The binder covers a surface of 2-dehydro-3-deoxyphosphogluconate aldolase/4-hydroxy-2-oxoglutarate aldolase built mostly from loops, with a few helical residues among them. It is a 65-residue helical minibinder, and each candidate is compared with the baseline, the best design up to that point. All structures and binding outcomes here are computed predictions, and none comes from an assay.

Target sequence: MSETTQQIIERVGLIPVLRAKSVAQGRAVVDAMIAGGVTIVEVTMTVPGAIDLLKELRNEYSPKDLLLGSGTVTTGDQAQATIDAGAEFVVSPSLHPEVIHKTKSNKKISCPGALTPTEAITAWNAGADYVKIFPCSAVGGASYLKSLLAPFPQLKIIPTGGVTLQTAEGFIKAGARALGVGSDLVNLAAIDSGHPETITETARAYLKVIADARKS

Starting binder sequence: DEEEVIAMVKKMNLGQLTAYFFYVVGLTAASKPGSEENKMLQMILDHTEEEMDRVLQQNQKEERQ

In silico complex, binder last:
Amino acid sequence: MSETTQQIIERVGLIPVLRAKSVAQGRAVVDAMIAGGVTIVEVTMTVPGAIDLLKELRNEYSPKDLLLGSGTVTTGDQAQATIDAGAEFVVSPSLHPEVIHKTKSNKKISCPGALTPTEAITAWNAGADYVKIFPCSAVGGASYLKSLLAPFPQLKIIPTGGVTLQTAEGFIKAGARALGVGSDLVNLAAIDSGHPETITETARAYLKVIADARKS
Amino acid sequence: DEEEVIAMVKKMNLGQLTAYFFYVVGLTAASKPGSEENKMLQMILDHTEEEMDRVLQQNQKEERQ
Repeated sequence: MSETTQQIIERVGLIPVLRAKSVAQGRAVVDAMIAGGVTIVEVTMTVPGAIDLLKELRNEYSPKDLLLGSGTVTTGDQAQATIDAGAEFVVSPSLHPEVIHKTKSNKKISCPGALTPTEAITAWNAGADYVKIFPCSAVGGASYLKSLLAPFPQLKIIPTGGVTLQTAEGFIKAGARALGVGSDLVNLAAIDSGHPETITETARAYLKVIADARKS
Repeated sequence: DEEEVIAMVKKMNLGQLTAYFFYVVGLTAASKPGSEENKMLQMILDHTEEEMDRVLQQNQKEERQ
């Protein structure tokens, strides 16, 4: 019996936010993360050739082996294009109702961005499966998550922006359902310098920290 | 050009980066997908978010005492 997209997200707890300057660089990062045990990636629309990268990864990996999502999605047409290319979840940097509605009409997982309580509950009531709180570390990080969840315990939050290995445990213990991790894991300099093993080791460390935090 | 964008965002503090990022998100949403304008805006978002991540990580290091 196969896991749903939501079940995979909750089990893994790590959503690397892939930025890259090319499809080739993007592939190198993804390969390094997979070598570290990563099974989820959010491909941002800021990657030149992002749609081609999604298609390439979908052709090589089933969703069970690599769950694909799209990020920085700001229009319904863009959401549809990424879903057609293989995205199982769709992330926006802010609240875009047409993206939420397009994603849900395709029976995919919707992860709109929000920051304030009103934005977060508005996204949730519009049909979001998760609310991406970005830039979460700018407003208090894990402490902010606790404050949001107190009046709105129904929210399923993915904190993003400034998440590091050092803060990951705190976010999980504060109630994060998964962590959106950018440059702390998606290390383009490591690719450019010929050291993909740095990304691989960091990916392993994130998966371990998340698993350990959930046990305690 | 790309070098100018990098230089510009590195001069911004976190508040400026955050405001600029969401300003550019708005412009990107209004631009024609695949156009040269859209591609340039996507490049700006990329560098702005990268610098936001760097500043946020730096701030966390300074808060651990």

In the starting model, binder helix 2 lies against target P93, F134 and P135, while helix 3 runs from target T46 and R19 toward G162, T164 and S183.

Consider D46E, in binder helix 3, where the aspartate forms a salt bridge with target R19 and rests against target T46. Relative to the baseline, predicted affinity is sharply lowered. The candidate cannot be placed reliably on the target. Since the charge is unchanged, the extra methylene may put the carboxylate in an awkward position.

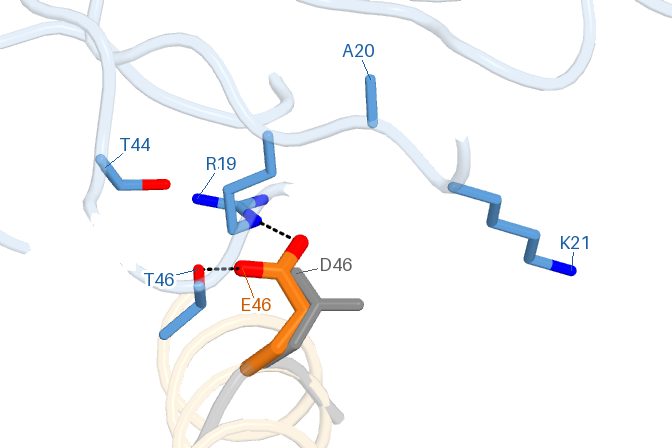
D46E near target R19, K21 and T46, with the old side chain gray, the new one orange and target residues blue. The close-ups each come from a single predicted structure, whose polar contacts are dashed; the text goes by what most predictions agree on, which may be fewer bonds.

The binder is altered by F22V, replacing a helix 2 ring that lies against target S94 and F134. Its modelled grip is greatly loosened. No dependable binding mode emerges, perhaps because valine is too short to cover the same surface.

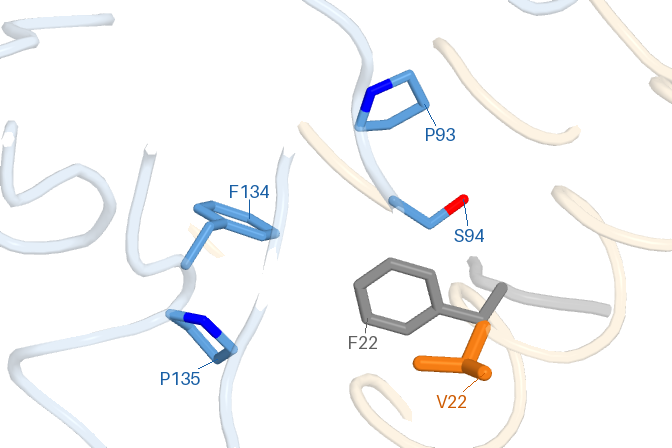
F22V beside target S94, F134 and P135.

Q57I replaces a helix 3 glutamine that contacts target T164 and hydrogen-bonds to target S183. The interface is predicted to be far more stable, and this candidate becomes the baseline. Isoleucine sits against target T164 and D184, while binder D53 gains hydrogen bonds to target S183 and the G162 backbone. A compact nonpolar side chain may let the nearby aspartate settle into these loops.

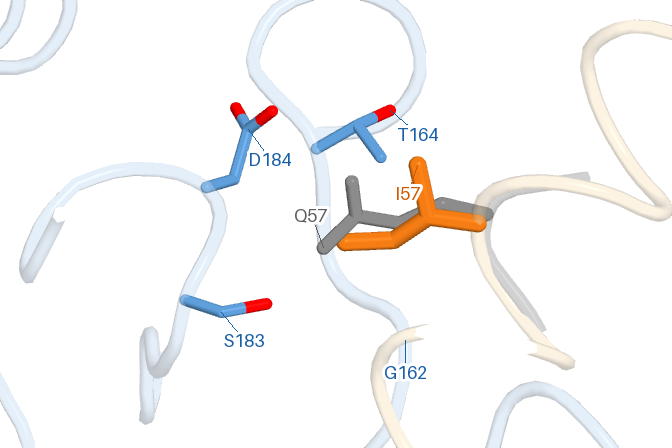
Q57I among target G162, T164, S183 and D184.

Consider L56A, at a helix 3 leucine nestled against target S137, A138, G161 and G162. Computed affinity is lowered. Alanine only grazes S137 and G162, and new contacts from binder F22 to target P93 and binder E49 to target R19 apparently fail to repay the lost packing.

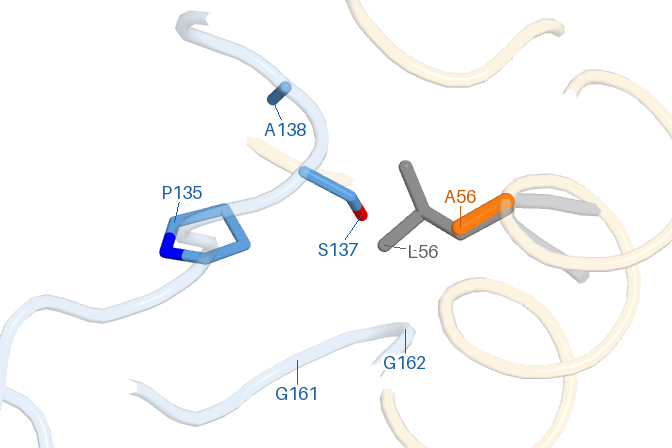
L56A facing target S137, A138, G161 and G162.

The binder is altered by F21V, at a helix 2 phenylalanine that presses on target P93 and F134. Its predicted hold is much weakened. No reliable pose is found; valine probably lacks the broad face that a ring offers to proline and phenylalanine.

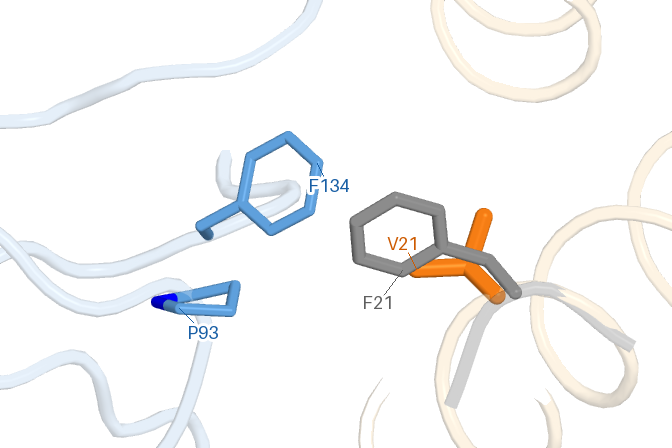
F21V, laid onto the baseline pose, with target P93 and F134.

F21I puts isoleucine in place of the same ring against target P93 and F134. The interface is expected to be far less stable. Placement is again uncertain, suggesting that one carbon more than valine does not make up for the ring.

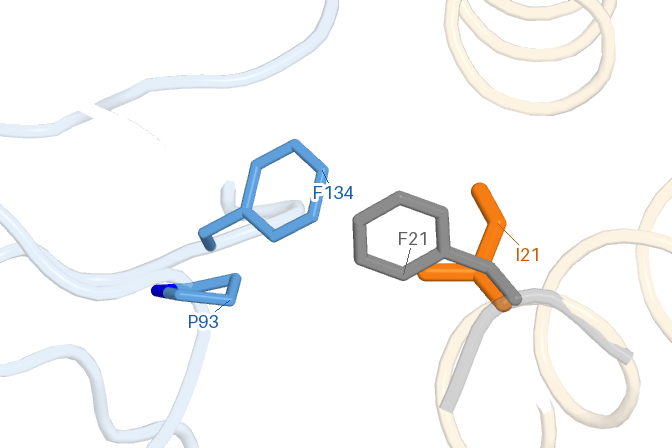
F21I, superimposed on the baseline pose, beside target P93 and F134.

Consider L56M, at the binder leucine that meets target S137, A138, G161 and G162. Predicted affinity is raised, and the mutation joins Q57I in the baseline. Methionine keeps those contacts and also reaches target P135, plausibly because its unbranched, flexible chain follows the surface more closely.

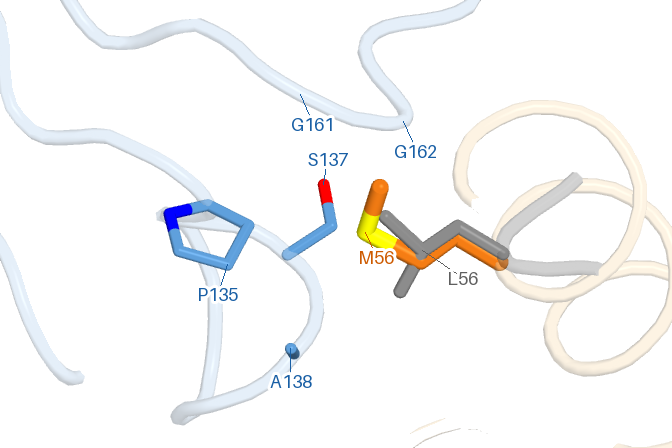
L56M with target P135, S137, A138, G161 and G162.

The binder is altered by F21L, exchanging the ring that rests on target P93 and F134 for leucine. Its computed grip is greatly loosened, and no pose can be trusted. Leucine branches farther from the backbone than valine or isoleucine, so beta-branching alone is unlikely to explain the losses here.

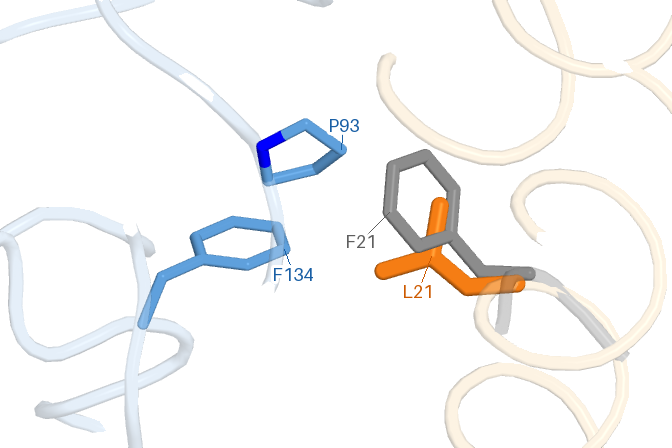
F21L, laid onto the baseline pose, near target P93 and F134.

F22V is now made in the current baseline, where the binder's ring touches target S94, F134 and P135. The modelled interface is far less stable. Valine makes no persistent contact, and binder L14, T18 and V25 leave target A138, P135 and P93, respectively. The binder instead gains contacts with target S94, T74 and T75 through other residues, which suggests that the ring helps hold helix 2 in place.

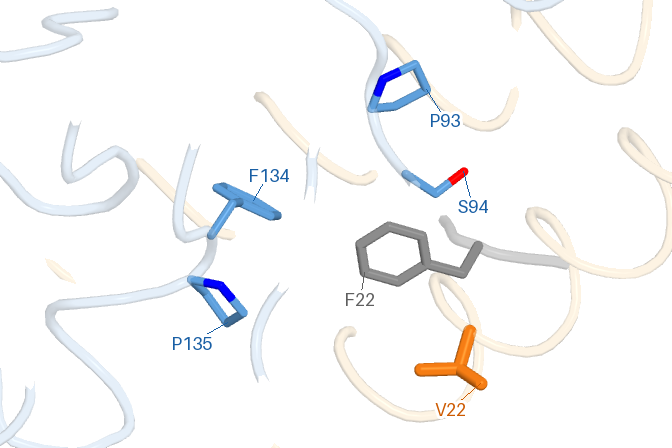
F22V with target P93, S94, F134 and P135.

Consider Q60Y, at a helix 3 glutamine that hydrogen-bonds to target T164 and the G162 backbone. Predicted affinity falls steeply. Tyrosine lies against target Q166 and T167 instead, and the binder shifts, gaining contacts around target T74, T75 and Q78 while helix 2 loses others at target A138, P135 and S94. The bulky ring probably cannot reproduce the amide's hydrogen-bond geometry.

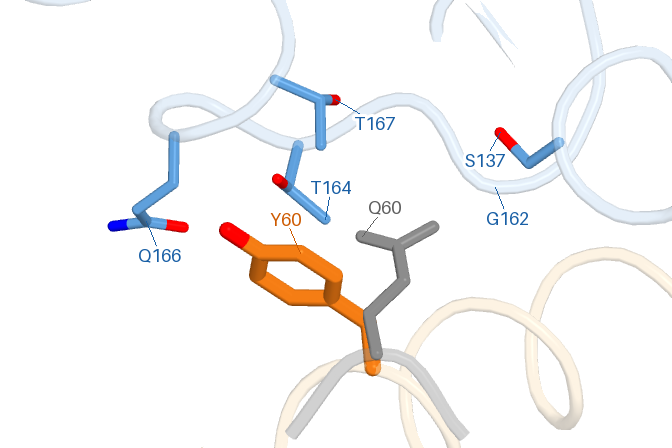
Q60Y near target G162, T164, Q166 and T167.

The binder is altered by T28N, at a helix 2 threonine that only brushes target T74. Its predicted grip stays about as it was, and the baseline is retained. Asparagine touches T74 just as lightly, so neither polar side chain seems to contribute much.

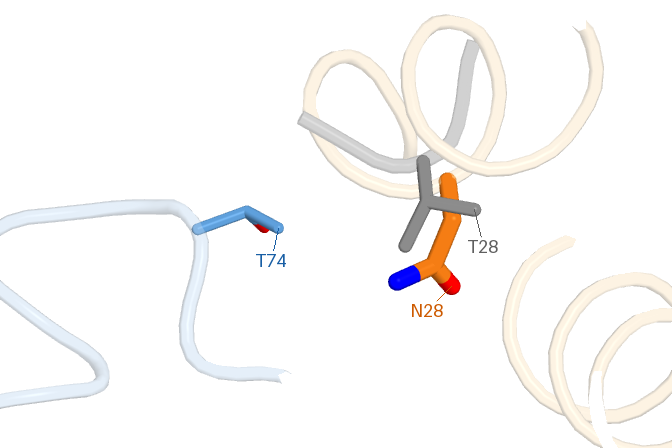
T28N beside target T74.

I6K changes a helix 1 isoleucine that has no lasting contact with the target. The interface is expected to be about as stable as before, and the mutation is not kept. Lysine likewise finds no partner, presumably because it is too far from the target.

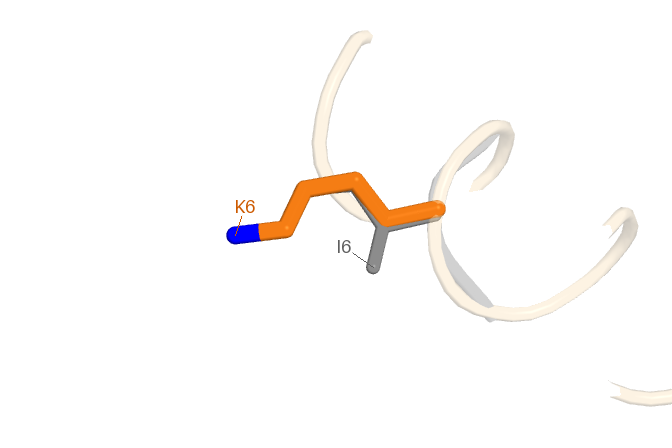
I6K on the binder, with no target residue close enough to be drawn.

Consider F21M, at the binder phenylalanine seated on target P93 and F134. Computed affinity is sharply lowered. The candidate has no well-defined pose. With a flexible chain faring poorly like the branched ones, the flat aromatic shape appears to matter beyond hydrophobicity alone.

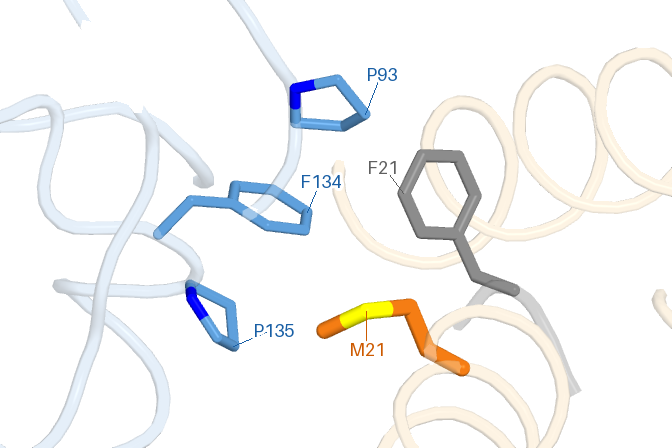
F21M near target P93, F134 and P135.

The binder is altered by M56Y, where methionine spans target P135, S137, A138, G161 and G162. Its modelled hold is much weakened. No trustworthy pose remains to inspect, but a rigid ring may be too large to fit so close to the target backbone.

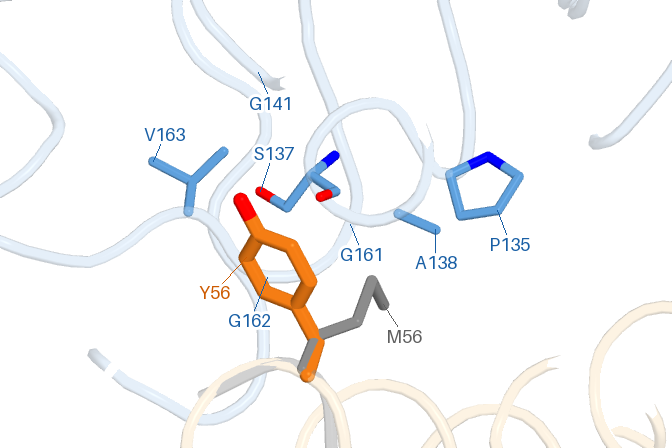
M56Y, laid onto the baseline pose, among target P135, S137, A138, G161 and G162.

D46E is made in the current baseline, whose aspartate forms salt bridges with target R19 and K21 and touches target T46. The interface is predicted to be less stable. Glutamate lies against R19 and T46 but makes neither salt bridge, so it may bring a charge into the interface without pairing it.

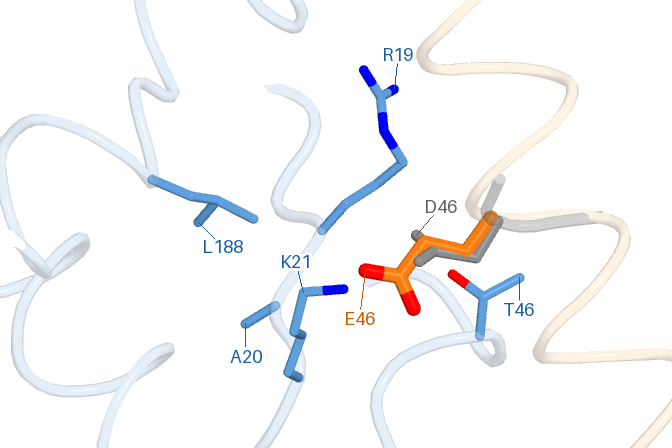
D46E with target R19, K21, T46 and L188.

Consider A29Y, at a helix 2 alanine in glancing contact with target T74, T75 and H96. Predicted affinity is lowered. Tyrosine settles against T74 and T75 and hydrogen-bonds to target E98, but binder F22 loses target P135. The added bulk at the edge may disturb more valuable central packing.

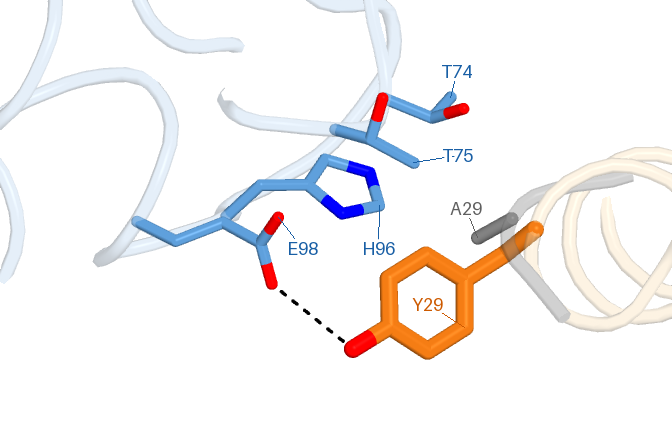
A29Y beside target T74, T75, H96 and E98.

The binder is altered by I57W, at an isoleucine that now contacts target G162 and T164. Its computed grip is greatly loosened. Tryptophan only skims T164, and binder D53 loses its hydrogen bonds to target G162 and S183. The large indole probably holds helix 3 away from these loops.

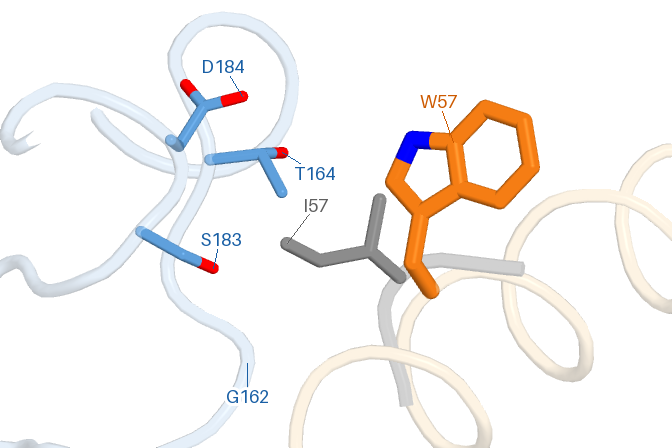
I57W among target G162, T164, S183 and D184.

D46F replaces the binder aspartate that pairs with target R19 and K21 and leans on target T46. The interface is predicted to be more stable, and the mutation is kept. Phenylalanine contacts target R19, A20, K21, T46 and L188, while binder I57 regains target D184. Broad packing, probably involving the aliphatic stems of arginine and lysine, seems to outweigh the lost salt bridges.

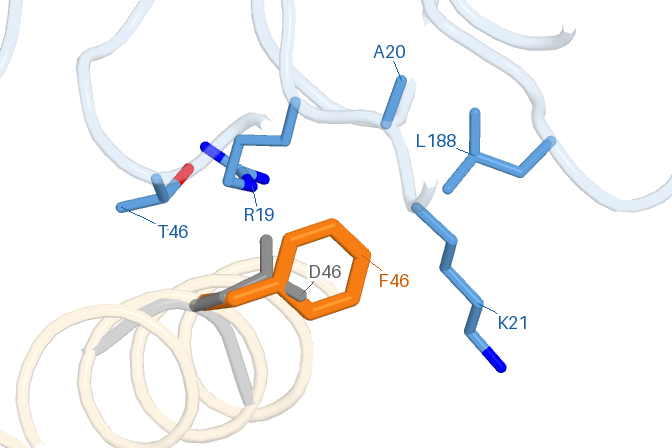
D46F with target R19, A20, K21, T46 and L188.

The best design overall carries D46F+L56M+Q57I. It is predicted to bind far better than the starting design, and its interface is modelled with confidence.

Final binder sequence: DEEEVIAMVKKMNLGQLTAYFFYVVGLTAASKPGSEENKMLQMILFHTEEEMDRVMIQNQKEERQ

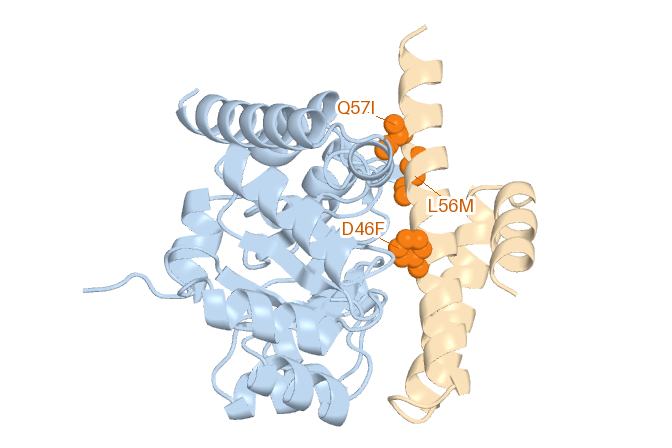
The whole final complex, with the target pale blue, the binder pale orange and the side chains of D46F+L56M+Q57I as orange spheres.

Against this target, the predictions favor phenylalanine at binder positions 21 and 22, covering the patch around target P93, F134 and P135. On helix 3, they favor an aromatic ring at 46, a flexible methionine at 56 and a compact nonpolar isoleucine at 57. Polar contacts accompany this packing in the final model: binder E49, E50 and D53 pair with target R19, D53 hydrogen-bonds to target G162 and S183, and binder Q60 to target G162 and T164. Of these polar positions, only 60 is probed by mutation, and there glutamine is preferred to tyrosine.

The predictions disfavor aliphatic replacements at binder position 21, valine at 22, glutamate at 46, alanine at 56, and large rings at 29, 56, 57 and 60, while positions 6 and 28 appear indifferent to the mutations tried. Overall, they favor added contact where it leaves the aromatic packing of helix 2 and the hydrogen bonds of binder D53 and Q60 intact.